# Designing a minibinder against a CdiI immunity protein

The target is a CdiI immunity protein domain-containing protein from the Vibrio harveyi group, possibly one domain of a longer chain.

Target sequence: MTLKHPYSEVDFNVTAAFCLGGFNIYDREESLGEYLDQFDPNDYEQLSILLDERLFESRMKNGYLPEHKKVIMNVLKEALIDEDYDFEAILQDDDDHYFCLPWDWIIENPRGFFEFVYLKMYEKWAELIVADGLTVTKPEEISSIANN

The binder is a minibinder of 94 residues.

Starting sequence: RRLRKRRRDGSDSIARIKIELRSDGSIDADIELITPSGVERQRAFSEAELYRIVIEHAASGADIELSSNSPKLADELKDAVNDVFGGRRVLVEA

The two are predicted to dock like this:
Amino acid sequence: MTLKHPYSEVDFNVTAAFCLGGFNIYDREESLGEYLDQFDPNDYEQLSILLDERLFESRMKNGYLPEHKKVIMNVLKEALIDEDYDFEAILQDDDDHYFCLPWDWIIENPRGFFEFVYLKMYEKWAELIVADGLTVTKPEEISSIANN
Amino acid sequence: RRLRKRRRDGSDSIARIKIELRSDGSIDADIELITPSGVERQRAFSEAELYRIVIEHAASGADIELSSNSPKLADELKDAVNDVFGGRRVLVEA
């Protein structure tokens, strides 16, 4: 049985790029884009503030359940354990798919950026996921994260 | 600034969504699905219903055009469309 978006019969198909949706400034460059350009995504204290606003608060109001959160984390985990996964590629602008990150953002360590996102997801969601009877992979069980 | 592709005359389906968030927190939204075969109309009276309609039209390939008296709700719905496509097909109403 395929997991669906809340309130809908649309399949919940997500990628490792799920967190980037809240940073997509396409067609909101002068509002969201100007706001996000005030922050340095390579400063993980600043990135944590943005993830709180644009991932953990804003988008989670859409009725996502613990099982959605588990799927989001699992897809990201699978990308992180794949040493060949190209995190730089999913950060690139793609006008054909109406996607771009803030113009002043230069993410110096693409894999490290997504490792940090996984750490924050675990911090915010792990207890909720486990309380619902589901499992979630600890960051230290993902070799690339264990050295942080 | 980057040059952006713009939808010109719309050979695909377009879902035009006009949202009123009332002072009591309730929603009244008019949805027009404009297709090559005509226009279909819907109404939505809750965030859950609106989210469902937006997601379903986006997933079926429609471009989503949002107009709202609530910029925050408009942004949340743009984020919902992005959740479906990883950032595809969020167009600002002209």
């Amino acid at each position: 049985m395929t997991l669906k978006h809340p309130y809908s019969e649309v399949d919940f198909n997500v990628t490792a790029a799920f967190c980037l949706g809240g940073f997509n400034i396409y067609d909101r460059e002068e509002s969201l884009g100007e706001y996000l350009d005030q922050f340095d995504p390579n400063d993980y204290e600043q990135l944590s503030i943005l993830l709180d606003e644009r991932l953990f608060e804003s988008r989670m109001k859409n009725g996502y359940l613990p099982e959605h959160k588990k799927v989001i984390m699992n897809v990201l985990k699978e990308a992180l354990i794949d040493e060949d996964y190209d995190f730089e590629a999913i950060l690139q602008d793609d006008d054909d798919h109406y996607f771009c990150l803030p113009w002043d953002w230069i993410i110096e360590n693409p894999r490290g950026f997504f490792e940090f996102v996984y750490l924050k997801m675990y911090e915010k969601w792990a207890e909720l996921i486990v309380a619902d009877g589901l499992t979630v992979t600890k960051p230290e069980e993902i070799s690339s994260i264990a050295n942080n | 600034r980057r040059l952006r592709k713009r939808r010109r005359d719309g050979s695909d389906s377009i879902a035009r969504i006009k949202i009123e968030l009332r002072s009591d927190g309730s929603i009244d939204a008019d949805i027009e699905l404009i297709t090559p075969s005509g226009v279909e109309r819907q109404r939505a009276f809750s965030e859950a219903e609106l989210y469902r309609i937006v997601i379903e039209h986006a997933a079926s390939g429609a471009d989503i055009e949002l107009s709202s008296n609530s910029p925050k709700l408009a942004d949340e719905l743009k984020d919902a469309v992005n959740d479906v496509f990883g950032g595809r097909r969020v167009l600002v109403e002209a």

The site consists mostly of loops, with some helical surface. It includes the target's H5 to V10 stretch, a patch around F18, G21 and G22, the basic R28, R54, R59 and K61, and the aromatic H97, Y98 and W103. The binder meets it mainly with two helices.

All structures here are models, and every effect on binding comes from a computed interface score rather than an experiment. Each candidate is built on the best design so far and compared with it. Substitutions are always in the binder.

## The two helices

The first candidate combines R52K and D75Q. In helix 1, R52 lies against the target's Y7 and S8; in helix 2, D75 forms a salt bridge with the target's R28. The pair is predicted to weaken binding greatly, and no reliable binding mode emerges. Glutamine cannot supply the charge for that bridge, though the lysine may also contribute.

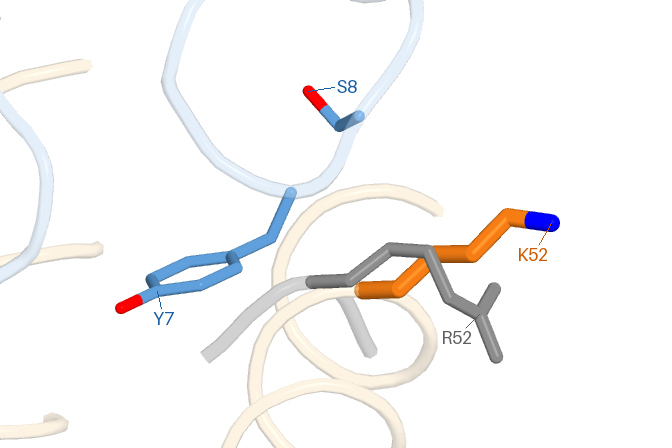
R52K beside the target's Y7 and S8, with the old side chain gray, the new one orange and target residues blue. Each close-up shows one of several predicted models, with close polar atoms joined by dashes; a bond that most other predictions lack is treated as absent in the text.

Next come Y51E, E76K and N82V. Y51 contacts the target's P6, Y7 and N62 and hydrogen bonds to Y64. E76 pairs with the target's K61, while N82 hydrogen bonds to its N24 and G21 backbone. The set is computed to be highly unfavorable, leaving the placement uncertain. Losing a ring, reversing a charge and removing an amide are all plausible causes.

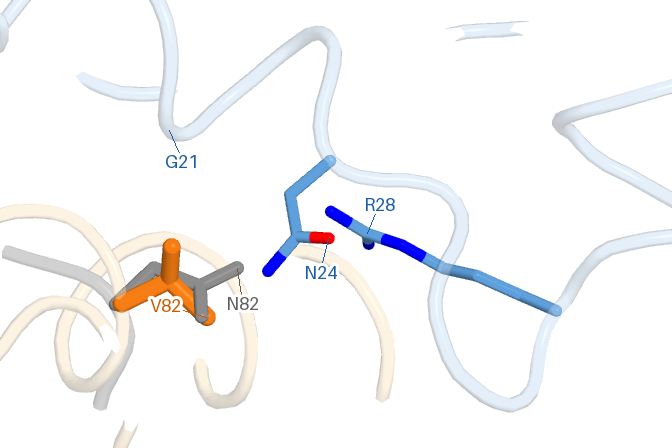
N82V laid onto the earlier pose, with the target's G21, N24 and R28.

A48I, R52E and D79E alter both helices. A48 and R52 rest against the target's Y7, and D79 bridges its R28 and R54 while touching R59. This candidate is far inferior by the score and has no dependable pose. D79E preserves charge but lengthens the side chain, which might misalign the bridges; the other substitutions could matter as much.

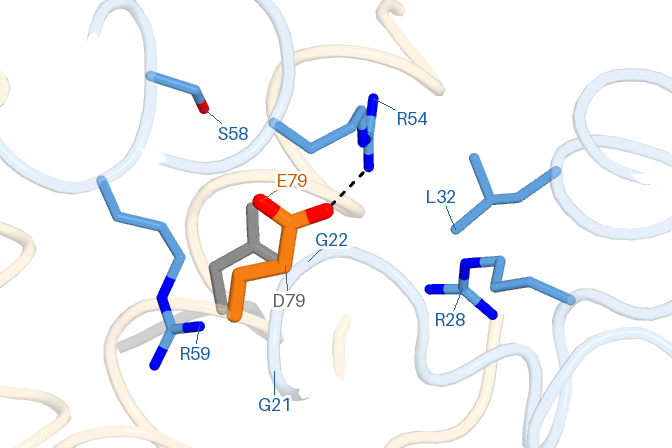
D79E among target residues including R28, R54 and R59.

D79E returns with K78Q, which replaces a helix 2 lysine lying along the target's R28. Together they are predicted to diminish binding, and the model cannot place the binder with confidence. Removing a positive charge beside an arginine should be electrostatically benign, so suspicion falls on glutamate's length or the lost lysine packing.

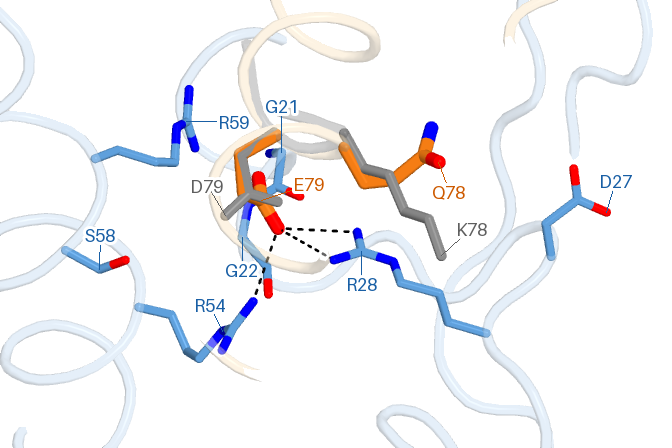
D79E and K78Q near the target's R28, R54 and R59.

Another candidate joins D79E to R1V and L91A. The binder's R1 touches the target's W103, while L91, in a strand, has no lasting target contact. The combination is predicted to be very harmful, again without a settled pose. D79E recurs in three setbacks, suggesting that length matters here, although it is never tested alone.

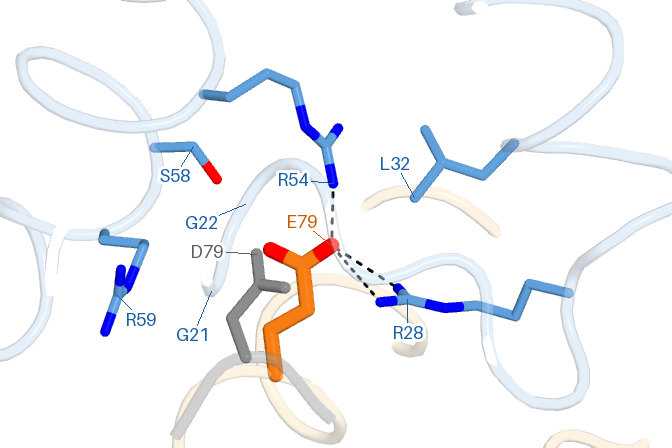
D79E with surrounding target residues, including G21, G22, R28 and R54.

E56I and D75Y replace two acids, one touching the target's V10 from helix 1 and the other paired with its R28. Binding is predicted to weaken sharply, and the docking is unreliable. Isoleucine seems a reasonable neighbor for valine, so the loss of charge at position 75 is the more obvious suspect.

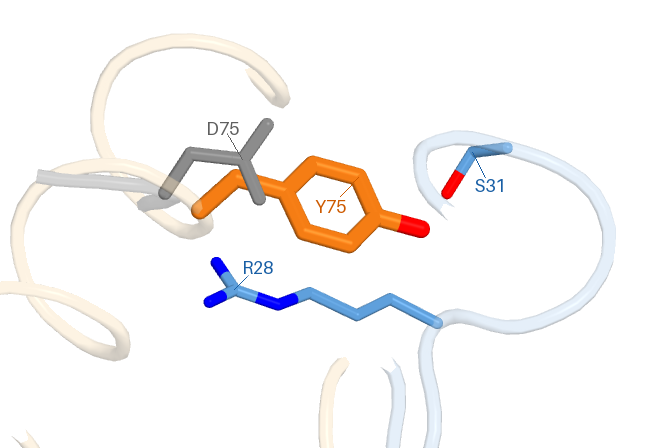
D75Y laid onto the earlier pose, with the target's R28 and S31.

## Position 83 and other interface contacts

A48I now accompanies D83F and V92Y. A48 touches the target's Y7, and V92 makes no persistent contact. D83, in helix 2, lies against the target's F18, pairs with R59 and hydrogen bonds to Y64. The set is predicted to be harmless, with about the same score, and is not kept.

I48 still meets the target's Y7, and Y92 remains unengaged. F83 spreads over the target's F18, C19, G21, G22 and L55. The binder's V84 gains contact with the target's H5, but D79 loses its packing with R59 and N82 its hydrogen bond to G21. New nonpolar packing may offset the lost polar bonds.

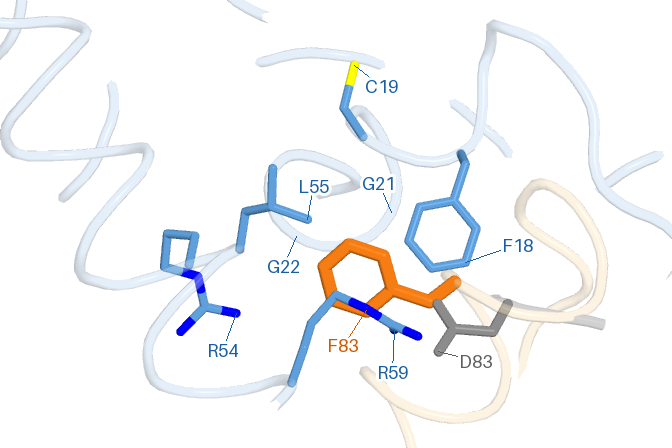
D83F with target residues including F18, C19, G21, G22 and L55.

R4I is paired with D75Q. The loop residue R4 only grazes the target's Y26, D27 and E29, whereas D75 holds its R28. The result is computed to be strongly unfavorable, with no trustworthy pose. The repeat of D75Q points toward the missing salt bridge, though losing a positive charge near target acids could also hurt.

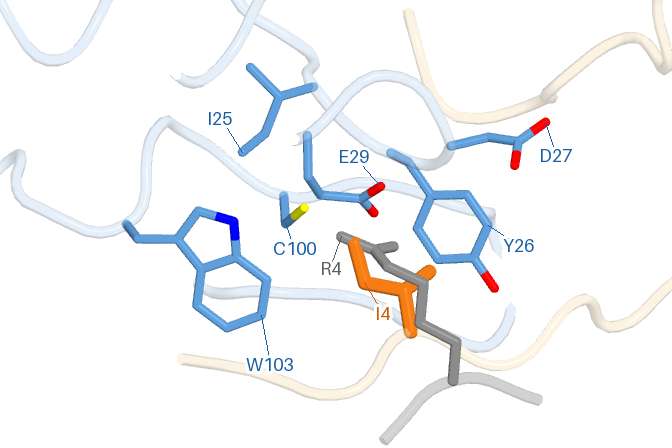
R4I near target residues including Y26, D27 and E29.

D79I, D83R and R89Y follow. The two aspartates pair with the target's R28, R54 and R59, and the loop residue R89 brushes its H97. This candidate is predicted to diminish binding severely, and its position is unresolved. Removing both acids and adding an arginine probably suits this basic surface poorly.

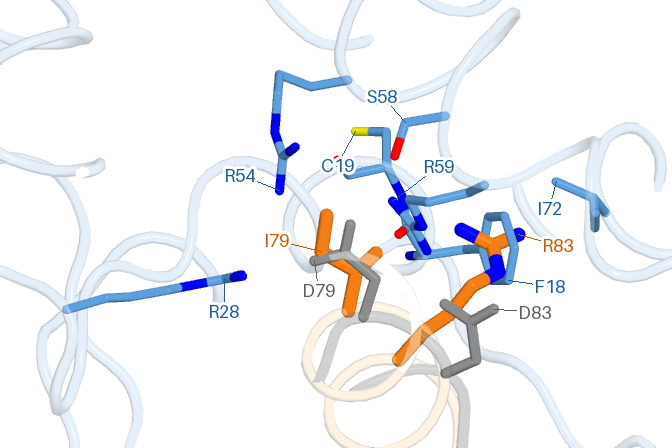
D79I and D83R laid onto the earlier pose, with target residues including F18, R28, R54 and R59.

A48G, E56V and D75R change residues that meet the target's Y7, V10 and R28, respectively. By the score, the candidate is much inferior, and no convincing complex forms in the model. Arginine at 75 would face another arginine, and glycine may destabilize helix 1.

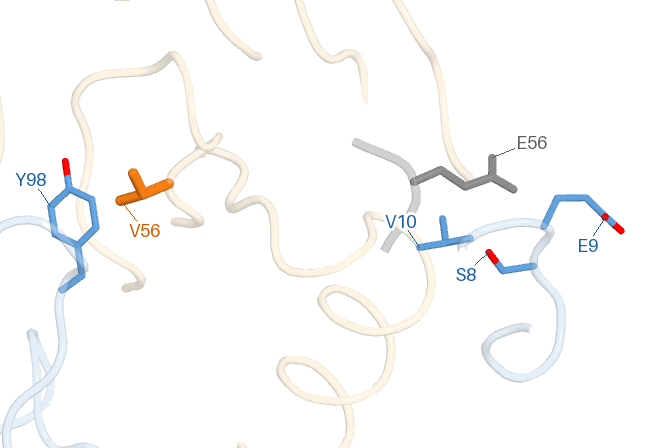
E56V laid onto the earlier pose, with the target's S8, E9, V10 and Y98.

## The binder's loops and helix 2

R4K and A80V alter two marginal contacts: R4 skims the target's Y26, D27 and E29, and A80, in helix 2, skims its N62. The pair is predicted to strengthen binding and becomes the best design so far.

K4 and V80 make only glancing contact with the target's Y26 and N62, so their own contacts do not explain the gain. The pose shifts, however. The binder's E76 loses its salt bridge to the target's K61, while R89 gains a hydrogen bond to the target's I90 backbone. Both substitutions carry forward.

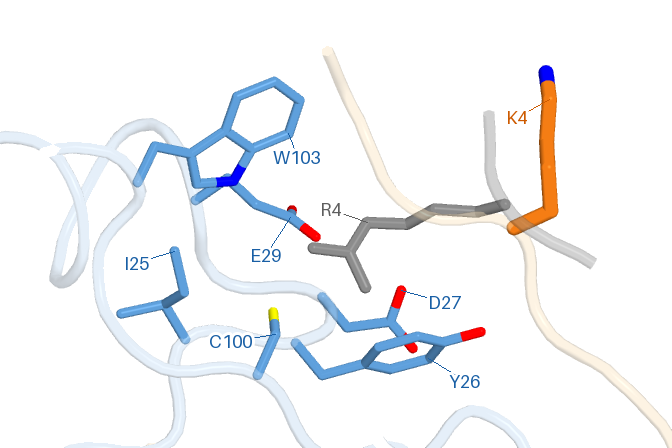
R4K beside target residues including Y26, D27 and E29.

On this background come R8Q, A48N and R89G. The loop residue R8 touches the target's D96, and A48 its Y7. R89 now lies among the target's A17, I90, H97 and F99, with the backbone hydrogen bond and a salt bridge to D94. The set is predicted to be harmful.

N48 adds a hydrogen bond to the target's Y7, but Q8 disengages and G89 keeps only faint contacts. As the pose moves, E76 regains its bridge, while the binder's D63 and F85 lose their interactions with the target's Y98 and N82 its packing with N24. These scattered losses may outweigh the gains.

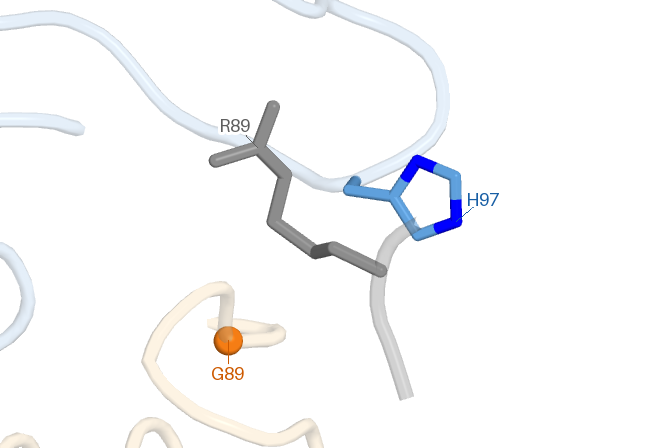
R89G beside the target's H97, with the old binder laid onto the new pose.

The next candidate carries R2H, Y51M and D83K. The loop residue R2 brushes the target's D27, E29 and W103, Y51 contacts its Y7 and N62, and D83 still engages its F18, R59 and Y64. Predicted binding weakens greatly, with no credible pose. As with D83R, a positive charge near the target's R59 may be responsible, as may losing the tyrosine ring.

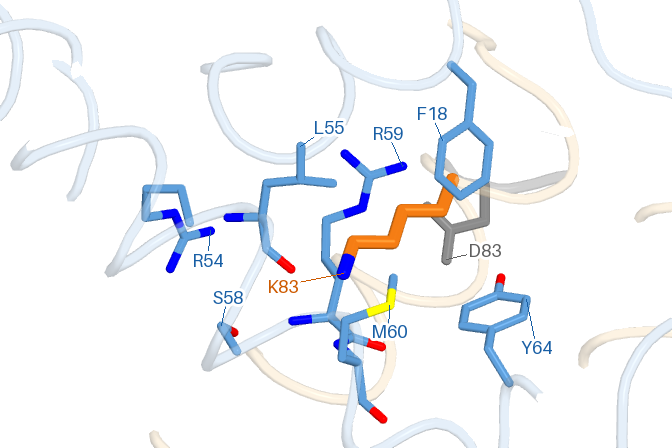
D83K laid onto the earlier pose, with target residues including F18, R59 and Y64.

L3N and R89D replace a loop leucine touching the target's Y26 and C100 and the arginine paired with its D94. Predicted binding is essentially unchanged, and neither is kept. N3 loses steady contact, and D89 touches only the target's H97. The arginine's network thus appears dispensable, which cautions against blaming R89G alone for the earlier decline.

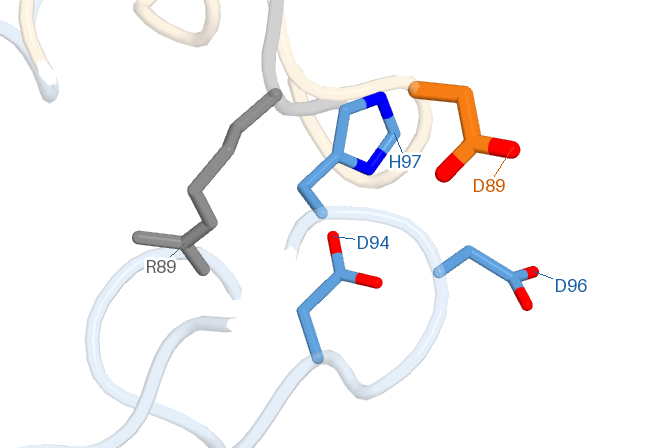
R89D near the target's D94, D96 and H97, with the old binder laid onto the new pose.

R7I, A59I and R89Y come next. R7, in a loop, has no stable target contact; A59, in helix 1, meets the target's V10; and R89 sits by its H97 and F99. The trio is computed to be very unfavorable, and its placement is doubtful. Bulk at 59 or 89 might crowd the interface, but no reliable contacts confirm this.

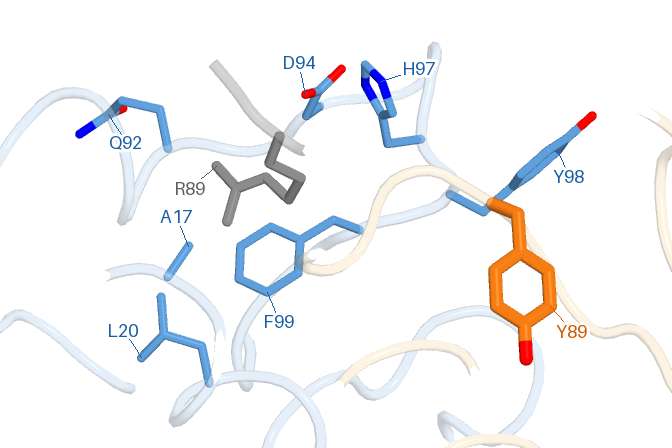
R89Y laid onto the earlier pose, with target residues including A17, D94, H97 and F99.

N82S, G87L and V92I span helix 2, the following loop and a strand. N82 hydrogen bonds to the target's N24 and G21 backbone, G87 grazes its N13, V14 and T15, and V92 is unengaged. The set is predicted to boost binding greatly, and all three are kept.

S82 retains contact with the target's G21 and a hydrogen bond to N24, L87 settles against its H97, and I92 brushes its R28. In the shifted pose, the target's R59 gives up its contacts with the binder's D79 and D83 for G25, I27 and E47, and the binder's D63 loses its hydrogen bond to the target's Y98. The added leucine packing and this rearrangement may explain the gain, but no substitution is isolated.

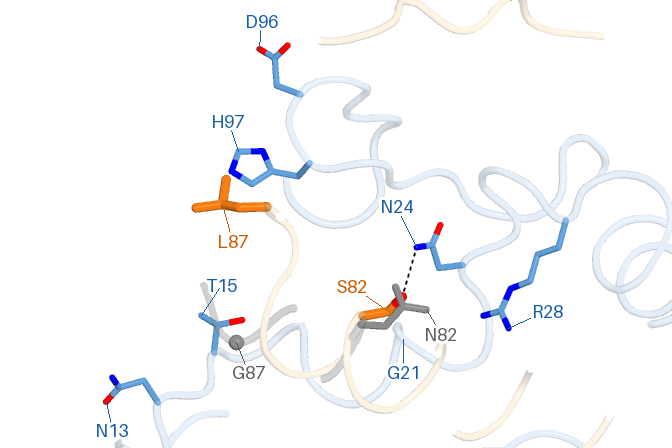
N82S and G87L with target residues including G21, N24 and H97.

## What this target wants

The best design overall carries R4K, A80V, N82S, G87L and V92I. It is far superior to the start by the score, and its interface is confidently predicted.

Final sequence: RRLKKRRRDGSDSIARIKIELRSDGSIDADIELITPSGVERQRAFSEAELYRIVIEHAASGADIELSSNSPKLADELKDVVSDVFGLRRVLIEA

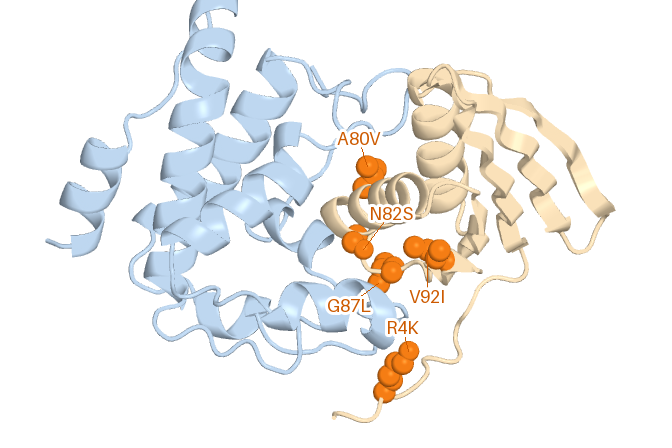
The final complex, with the target pale blue, the binder pale orange and side chains that differ from the start as orange spheres.

The predictions favor short acids at binder positions 75 and 79, facing the target's R28 and R54. Position 83 accepts aspartate, which finally pairs with the target's K61, and phenylalanine is tolerated there in one combination. A small polar residue at 82 keeps the hydrogen bond to the target's N24.

Nonpolar and aromatic surfaces complete the modeled interface. The binder's Y51, R52 and I55 cover the target's H5 to V10 stretch, and its L50, L73, L77 and V80 gather around the target's M60. Binder V84 meets the target's F18, L87 meets H97, and E47 pairs with R59.

The predictions argue against removing the charge at 75 or 79, lengthening D79, placing a base at 83 or giving up the ring at 51. Because every candidate combines substitutions, these preferences remain inferences.